Fitting a minibinder to an MTH865-like family protein

This site on an MTH865-like family protein poses a problem of mixed chemistry. Methionines and prolines offer nonpolar surface, but they lie among charged side chains and exposed backbone groups. A binder must cover the former while compensating the latter for any water it displaces.

The target sequence is: MSTEAELREEFITAFEDAEYPVTGQMDLVPALPKGPRTKFEAGGVSFSVMELASKLGSHADFPYEDVESLVDDIMDALREEDEI

The starting minibinder, of 82 residues, is: MSKREEIKLIKKEIIEAAKNNEGARKYDKSLEQVEEFIDAMAESRPSPEAFIAFARDLYIKSKSEEVKKYILDELEEFLLSQ

In silico complex, binder last:
Amino acid sequence: MSTEAELREEFITAFEDAEYPVTGQMDLVPALPKGPRTKFEAGGVSFSVMELASKLGSHADFPYEDVESLVDDIMDALREEDEI
Amino acid sequence: MSKREEIKLIKKEIIEAAKNNEGARKYDKSLEQVEEFIDAMAESRPSPEAFIAFARDLYIKSKSEEVKKYILDELEEFLLSQ
């Protein structure tokens, strides 16, 4: 499985428990086990949830009605920032 | 317009947005918890735009006036450092 595929699975698992609609960056954090310090790792890269929130903030299309549209935009933001 | 005047306008918009979104005030977080959120966001090295969006969302959703003041103070400090 590619690094992008692993990250996407991690993000879906983490954010499927968020309260939808996700209307802003603060809605990304409450469902996570380590809150604002939660980290995601795959293929030698690592991102904190706050880094993801920061990168998404530039590219976001809130509100998100489901986890898949949210994660798609997170992945797009990471690609545009050359993080993956 | 001066940088301080721009920051004043940004804070003013956030205050007005919260007045227009009273139903969104759902977070009963302590000042200590909010300090941790802001510290974590700042450590992520956000763009000014990203930090503003974060602070705005946190402000609108916060119940405590003490927390809301802290958020605006930290936003100003961040923006002045940029």

All structures and binding outcomes here are predictions, with no affinity measurement behind them. Each design is made from the best so far, called the parent, and compared with it. Residues belong to the binder unless identified as the target's.

1. K61M, in helix 3, gives a large predicted loss. The parent's lysine hydrogen-bonds to target T23 and forms a salt bridge with target D27. Methionine has similar reach but no charged amine, so it can replace neither interaction, which probably explains why the model finds no reliable placement for the binder. K61 stays.

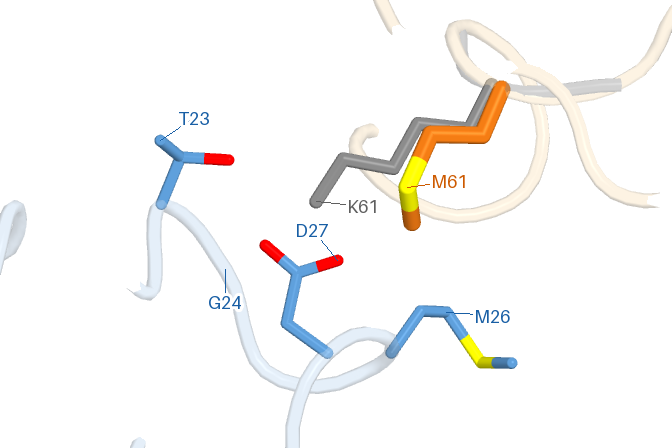
K61M is overlaid on the parent's pose near target T23, G24, M26 and D27, with the old side chain gray, the new one orange and target residues blue. The close-ups each come from a single predicted structure, whose polar contacts are dashed; the text counts only contacts that most of the models share.

2. F37L, in helix 2, ranks higher. Phenylalanine lies against target M26, V29 and P36, whereas leucine keeps only the M26 and P36 contacts. The contacts alone do not explain the gain, though the smaller side chain may let the surfaces settle together more easily. This design becomes the parent.

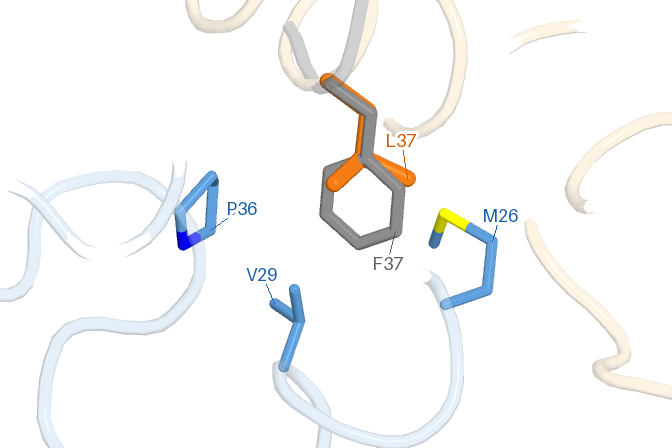
F37L is shown beside target M26, V29 and P36.

3. V34A and M41F, both in helix 2, are together predicted to be beneficial. Position 34 has no lasting target contact before or after. M41 touches only target M50, while F41 spreads across target M50, A53 and S54, and the binder's A40 now meets that methionine too. Broader nonpolar coverage is a plausible cause, although neither swap is tested alone. Both are carried forward.

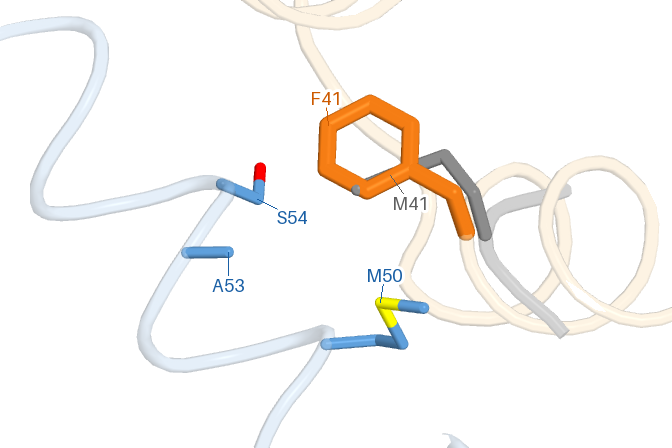
M41F is shown with target M50, A53 and S54.

4. K29F, in a loop, is predicted to be neutral. Neither the lysine nor the aromatic ring engages the target consistently, so the added hydrophobic surface apparently goes unused. The parent is retained.

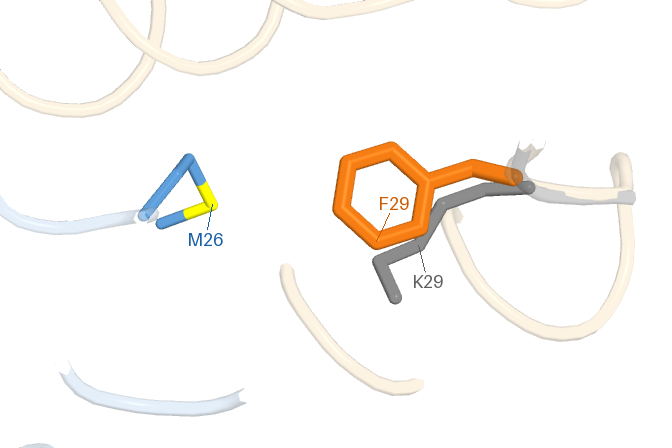
K29F is shown with target M26.

5. R25K and R45E in loops, L37F in helix 2 and A53E in helix 3 together rank lower. R25 forms salt bridges with target E19 and D27; lysine keeps the second but reaches the glutamate only through its backbone. The restored F37 adds contacts with target V29 and M50, position 45 stays clear of the target, and position 53 still only grazes target Q25. The lost salt bridge and the reversal of design 2 may both contribute. None of the swaps is kept.

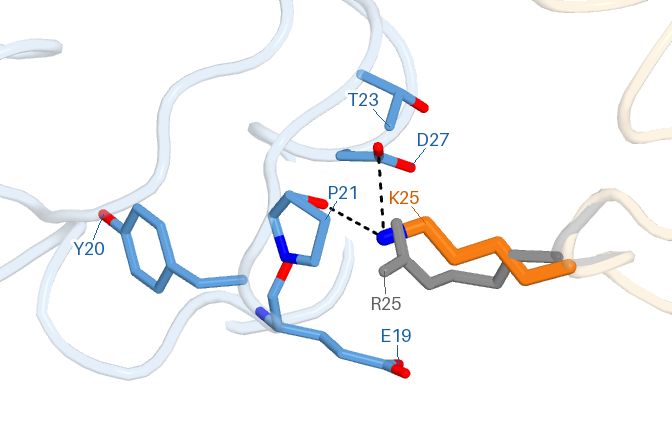
R25K is shown among target E19, Y20, P21, T23 and D27.

6. A40V in helix 2, S47D in a loop, and A50V and D57Q in helix 3 are expected to make a much weaker binder. In the parent, A40 rests on target R37 and M50, A50 rests on target S54, and D57 hydrogen-bonds to the backbone of target Q25 and M26; S47 has no stable partner. Valines could crowd the alanine sites, and the longer, neutral glutamine could disturb the backbone bonds. The modelled complex is too uncertain to distinguish these causes, and the parent stands.

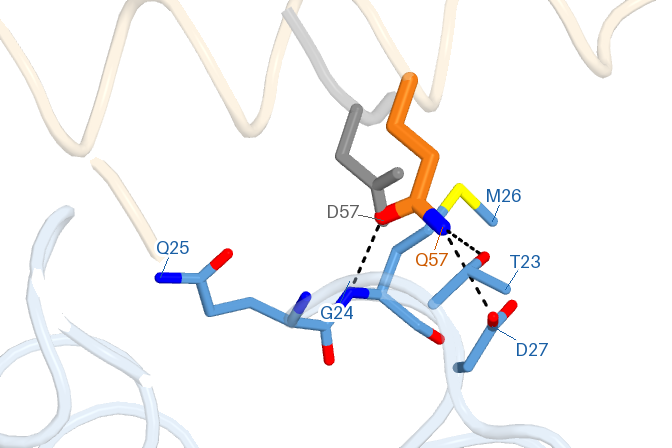
D57Q is shown beside the target segment from T23 to D27.

7. Y27K in a loop and I71V in helix 4 bring a predicted loss. Y27 lies against target M26 and P30 and hydrogen-bonds to target D27, whereas lysine merely brushes target E19. Position 71 is outside the interface in both forms. Losing the tyrosine is the likelier cause, though an effect of V71 on the fold cannot be excluded. Both swaps are dropped.

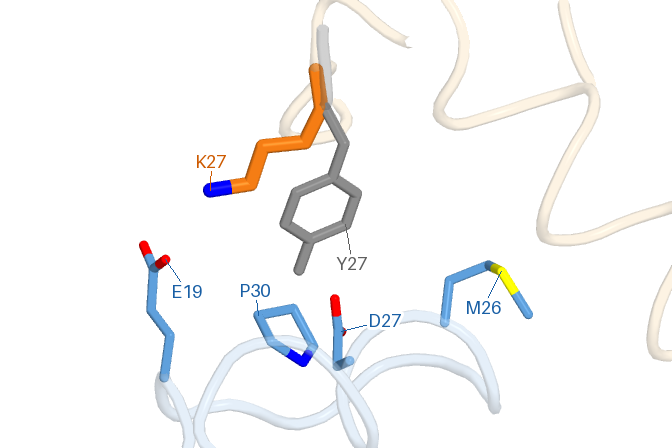
Y27K is shown with target E19, M26, D27 and P30.

8. Y27F, combined with E36L, D39Y and A40L in helix 2, is predicted to be deleterious. F27 preserves the ring contacts but lacks the hydroxyl that bonds to target D27. Position 36 shifts from target P36 to target R37, position 40 leaves target R37 and M50 for target P36, and position 39 remains unengaged. E43 loses its salt bridge to target R37, S44 leaves target M50, and A50 leaves target S54, which now hydrogen-bonds to the binder's S44. Helix 2 seems to sit differently, but no single swap can be blamed. The parent is unchanged.

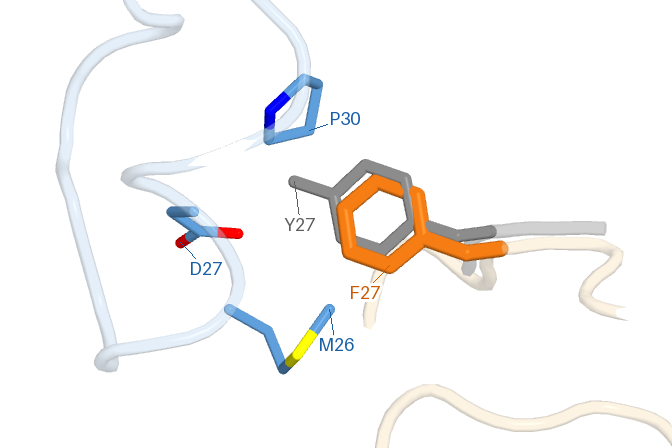
Y27F is shown with target M26, D27 and P30.

9. E43Y and S44M in helix 2, with D57T and K61S in helix 3, rank far lower. These swaps remove the charges that pair E43 with target R37 and K61 with target D27. They also replace the backbone-binding D57 and enlarge S44 beside target M50 and E51. No dependable bound arrangement emerges, which is consistent with the removal of K61 alone in design 1. All four are discarded.

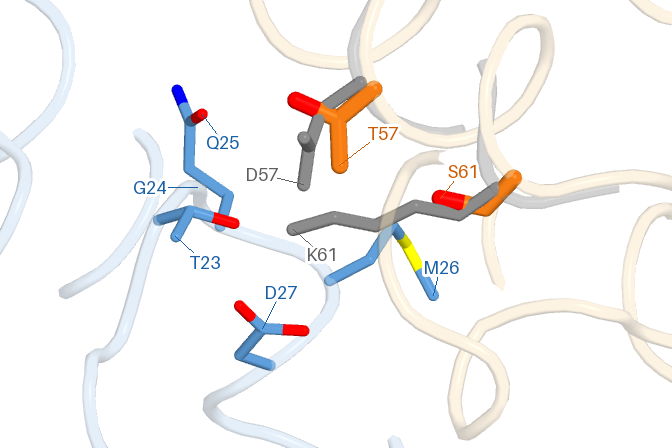
D57T and K61S are overlaid on the parent's pose beside target T23 through D27.

10. R25D, A40M, F54Y and K61R together produce a large predicted loss. Aspartate at loop position 25 would face the like charges of target E19 and D27, and methionine adds bulk at position 40. In helix 3, tyrosine brings a hydroxyl to a ring that contacts target M26 and M50, while arginine keeps the charge of K61 but alters its geometry. Any of these could matter, and the model cannot place the binder with confidence. The parent remains.

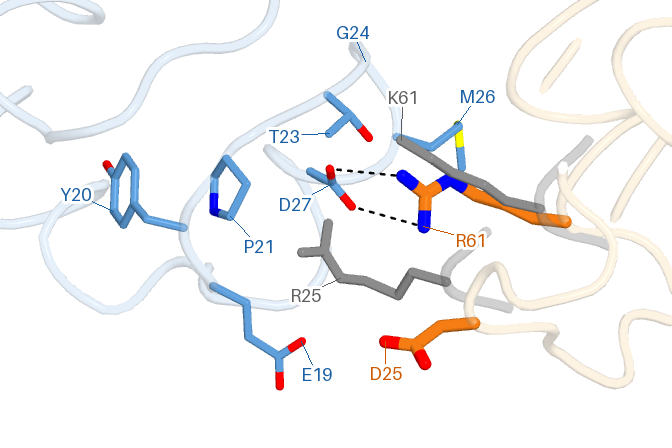
K61R and R25D are shown with target residues including E19, P21, T23 and D27.

11. With E36M and L37I in helix 2, the design is expected to be a weaker binder. Position 36 touches target P36 either way. I37 retains leucine's contact with target M26 but loses target P36, and D57 no longer lies against target M26. Isoleucine branches closer to the backbone, so its shape may suit the site less well, although its effect is not isolated. Neither swap is adopted.

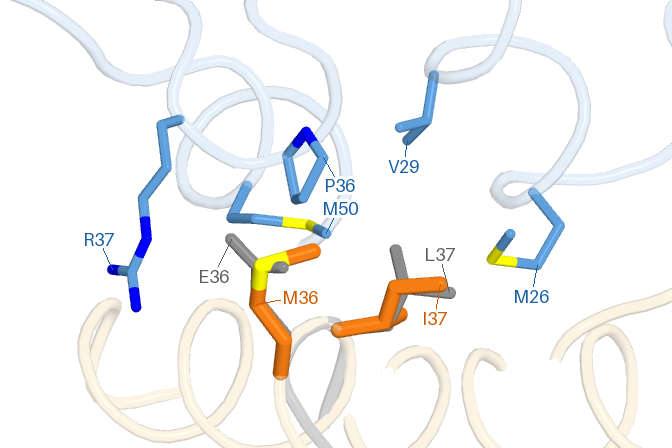
L37I and E36M are shown with target M26, V29, P36, R37 and M50.

12. A40E, alone, ranks lower. Glutamate might seem a natural partner for target R37, yet it loses alanine's contact with that residue and lies against target P36 and M50. The salt bridge from E43 to target R37 disappears, as do the contacts of S44 with target M50 and A50 with target S54. The same losses accompany leucine here in design 8, suggesting that bulk matters more than charge. A40 stays.

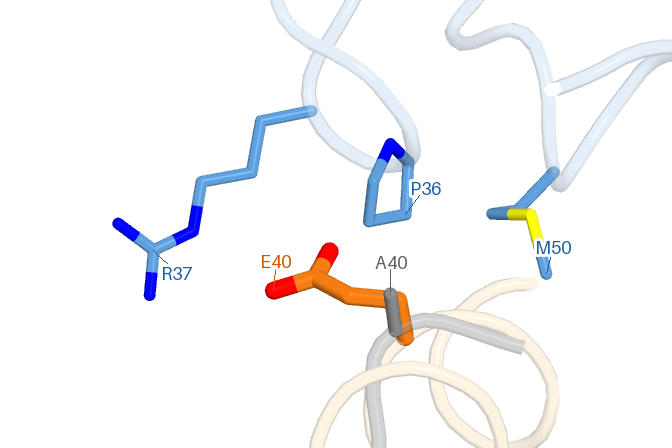
A40E is shown with target P36, R37 and M50.

13. A40L and F41P, neighbours in helix 2, are predicted to be strongly deleterious. Proline removes the ring covering target M50, A53 and S54, and it lacks the amide hydrogen that a regular helix needs. Leucine may add crowding next door. These remain inferences, since no trustworthy complex is obtained, and the parent is kept.

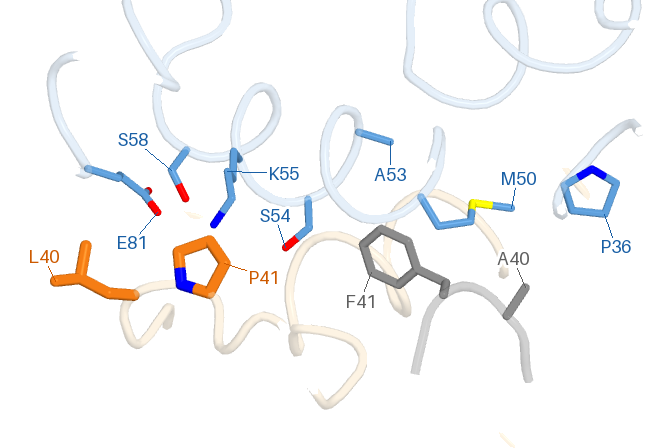
F41P and A40L are overlaid on the parent's pose near target residues including P36, M50, A53 and S54.

14. K29F in a loop, S44V in helix 2, A53V in helix 3 and K69Q in helix 4 yield a predicted gain. F29 now reaches target M26, and V44 offers a more hydrophobic surface to serine's former partners, target M50 and E51. Position 53 trades a glancing contact with target Q25 for one with target G57, while position 69 stays outside the interface. Y27 and L37 release target M26 and gain packing against target D27 and V29, respectively; K61 picks up target M26, and A50 leaves target S54. Since K29F alone is neutral in design 4, the gain appears to need at least one of the other swaps. All four enter the parent.

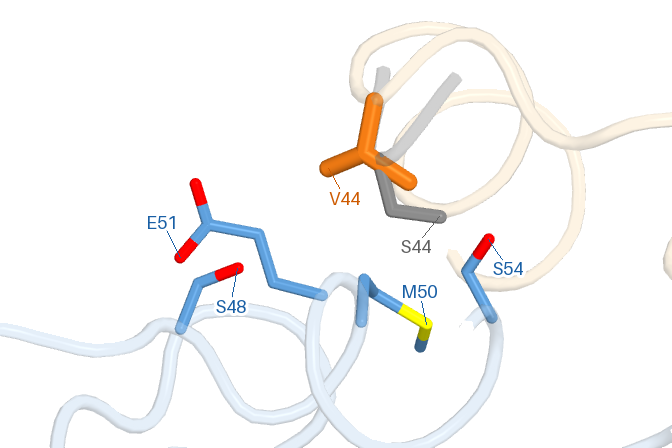
S44V is shown with target S48, M50, E51 and S54.

15. L37A, A40E and E43D in helix 2, with V53L in helix 3, result in a predicted loss. A37 only skims the target where leucine lies against target V29 and P36, and the shorter D43 no longer reaches target R37. E40 and E36 pair with that arginine instead, L53 meets target G57, and K26 bridges to target E19 and D27 as R25 releases target E19 and P21. The new salt bridges may fail to offset poorer nonpolar fit. The swaps are set aside.

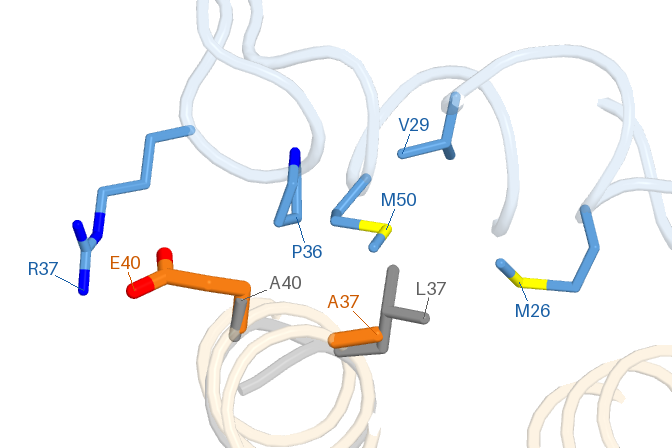
A40E and L37A are shown with target M26, V29, P36, R37 and M50.

16. S30T, in a loop, leaves the ranking essentially unchanged. Neither residue holds a contact with the target. Nearby, Y27 regains target M26, R25 releases target E19 and P21, and K26 pairs with target E19 and D27, suggesting that the loop has comparable ways to meet this acidic patch. S30 is retained.

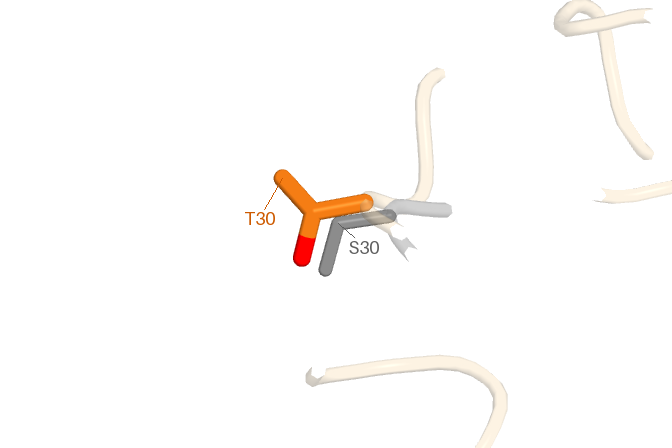
S30T is shown with no target residue near enough to draw.

The best overall is design 14, which ranks far higher than the start and has a confidently predicted interface. It carries K29F, V34A, F37L, M41F, S44V, A53V and K69Q.

Its sequence is: MSKREEIKLIKKEIIEAAKNNEGARKYDFSLEQAEELIDAFAEVRPSPEAFIVFARDLYIKSKSEEVKQYILDELEEFLLSQ

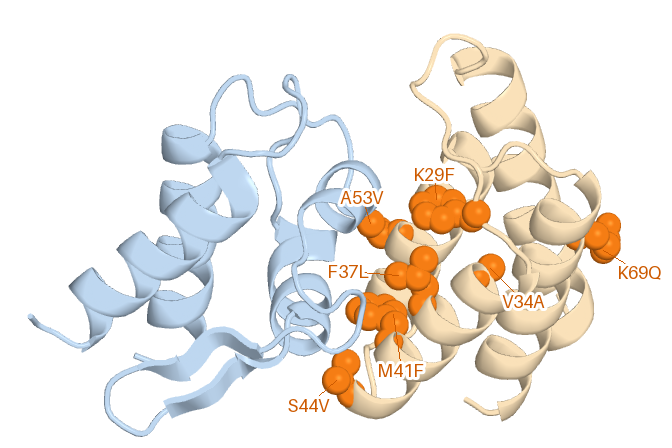
The final complex is shown with the target pale blue, the binder pale orange and side chains that differ from the start as orange spheres.

For this target, the predictions favor nonpolar cover over two methionines, bordered by well-placed polar groups. F29, F54 and L58 surround target M26, while A40, F41, V44 and F54 surround target M50. The preferred helix 2 has leucine at 37 against target V29 and P36, a small residue at 40 and an aromatic ring at 41, although support for F41 and V44 comes only from combined swaps.

At the border, the favored designs present K61, the Y27 hydroxyl and a basic loop residue such as R25 to target D27, with D57 holding the target backbone at Q25 and M26 and E43 pairing with target R37. Of these, only K61 is tested alone. The predictions argue against removing these polar groups, enlarging position 40 or putting proline in helix 2, and they do not reward extra contacts for their own sake.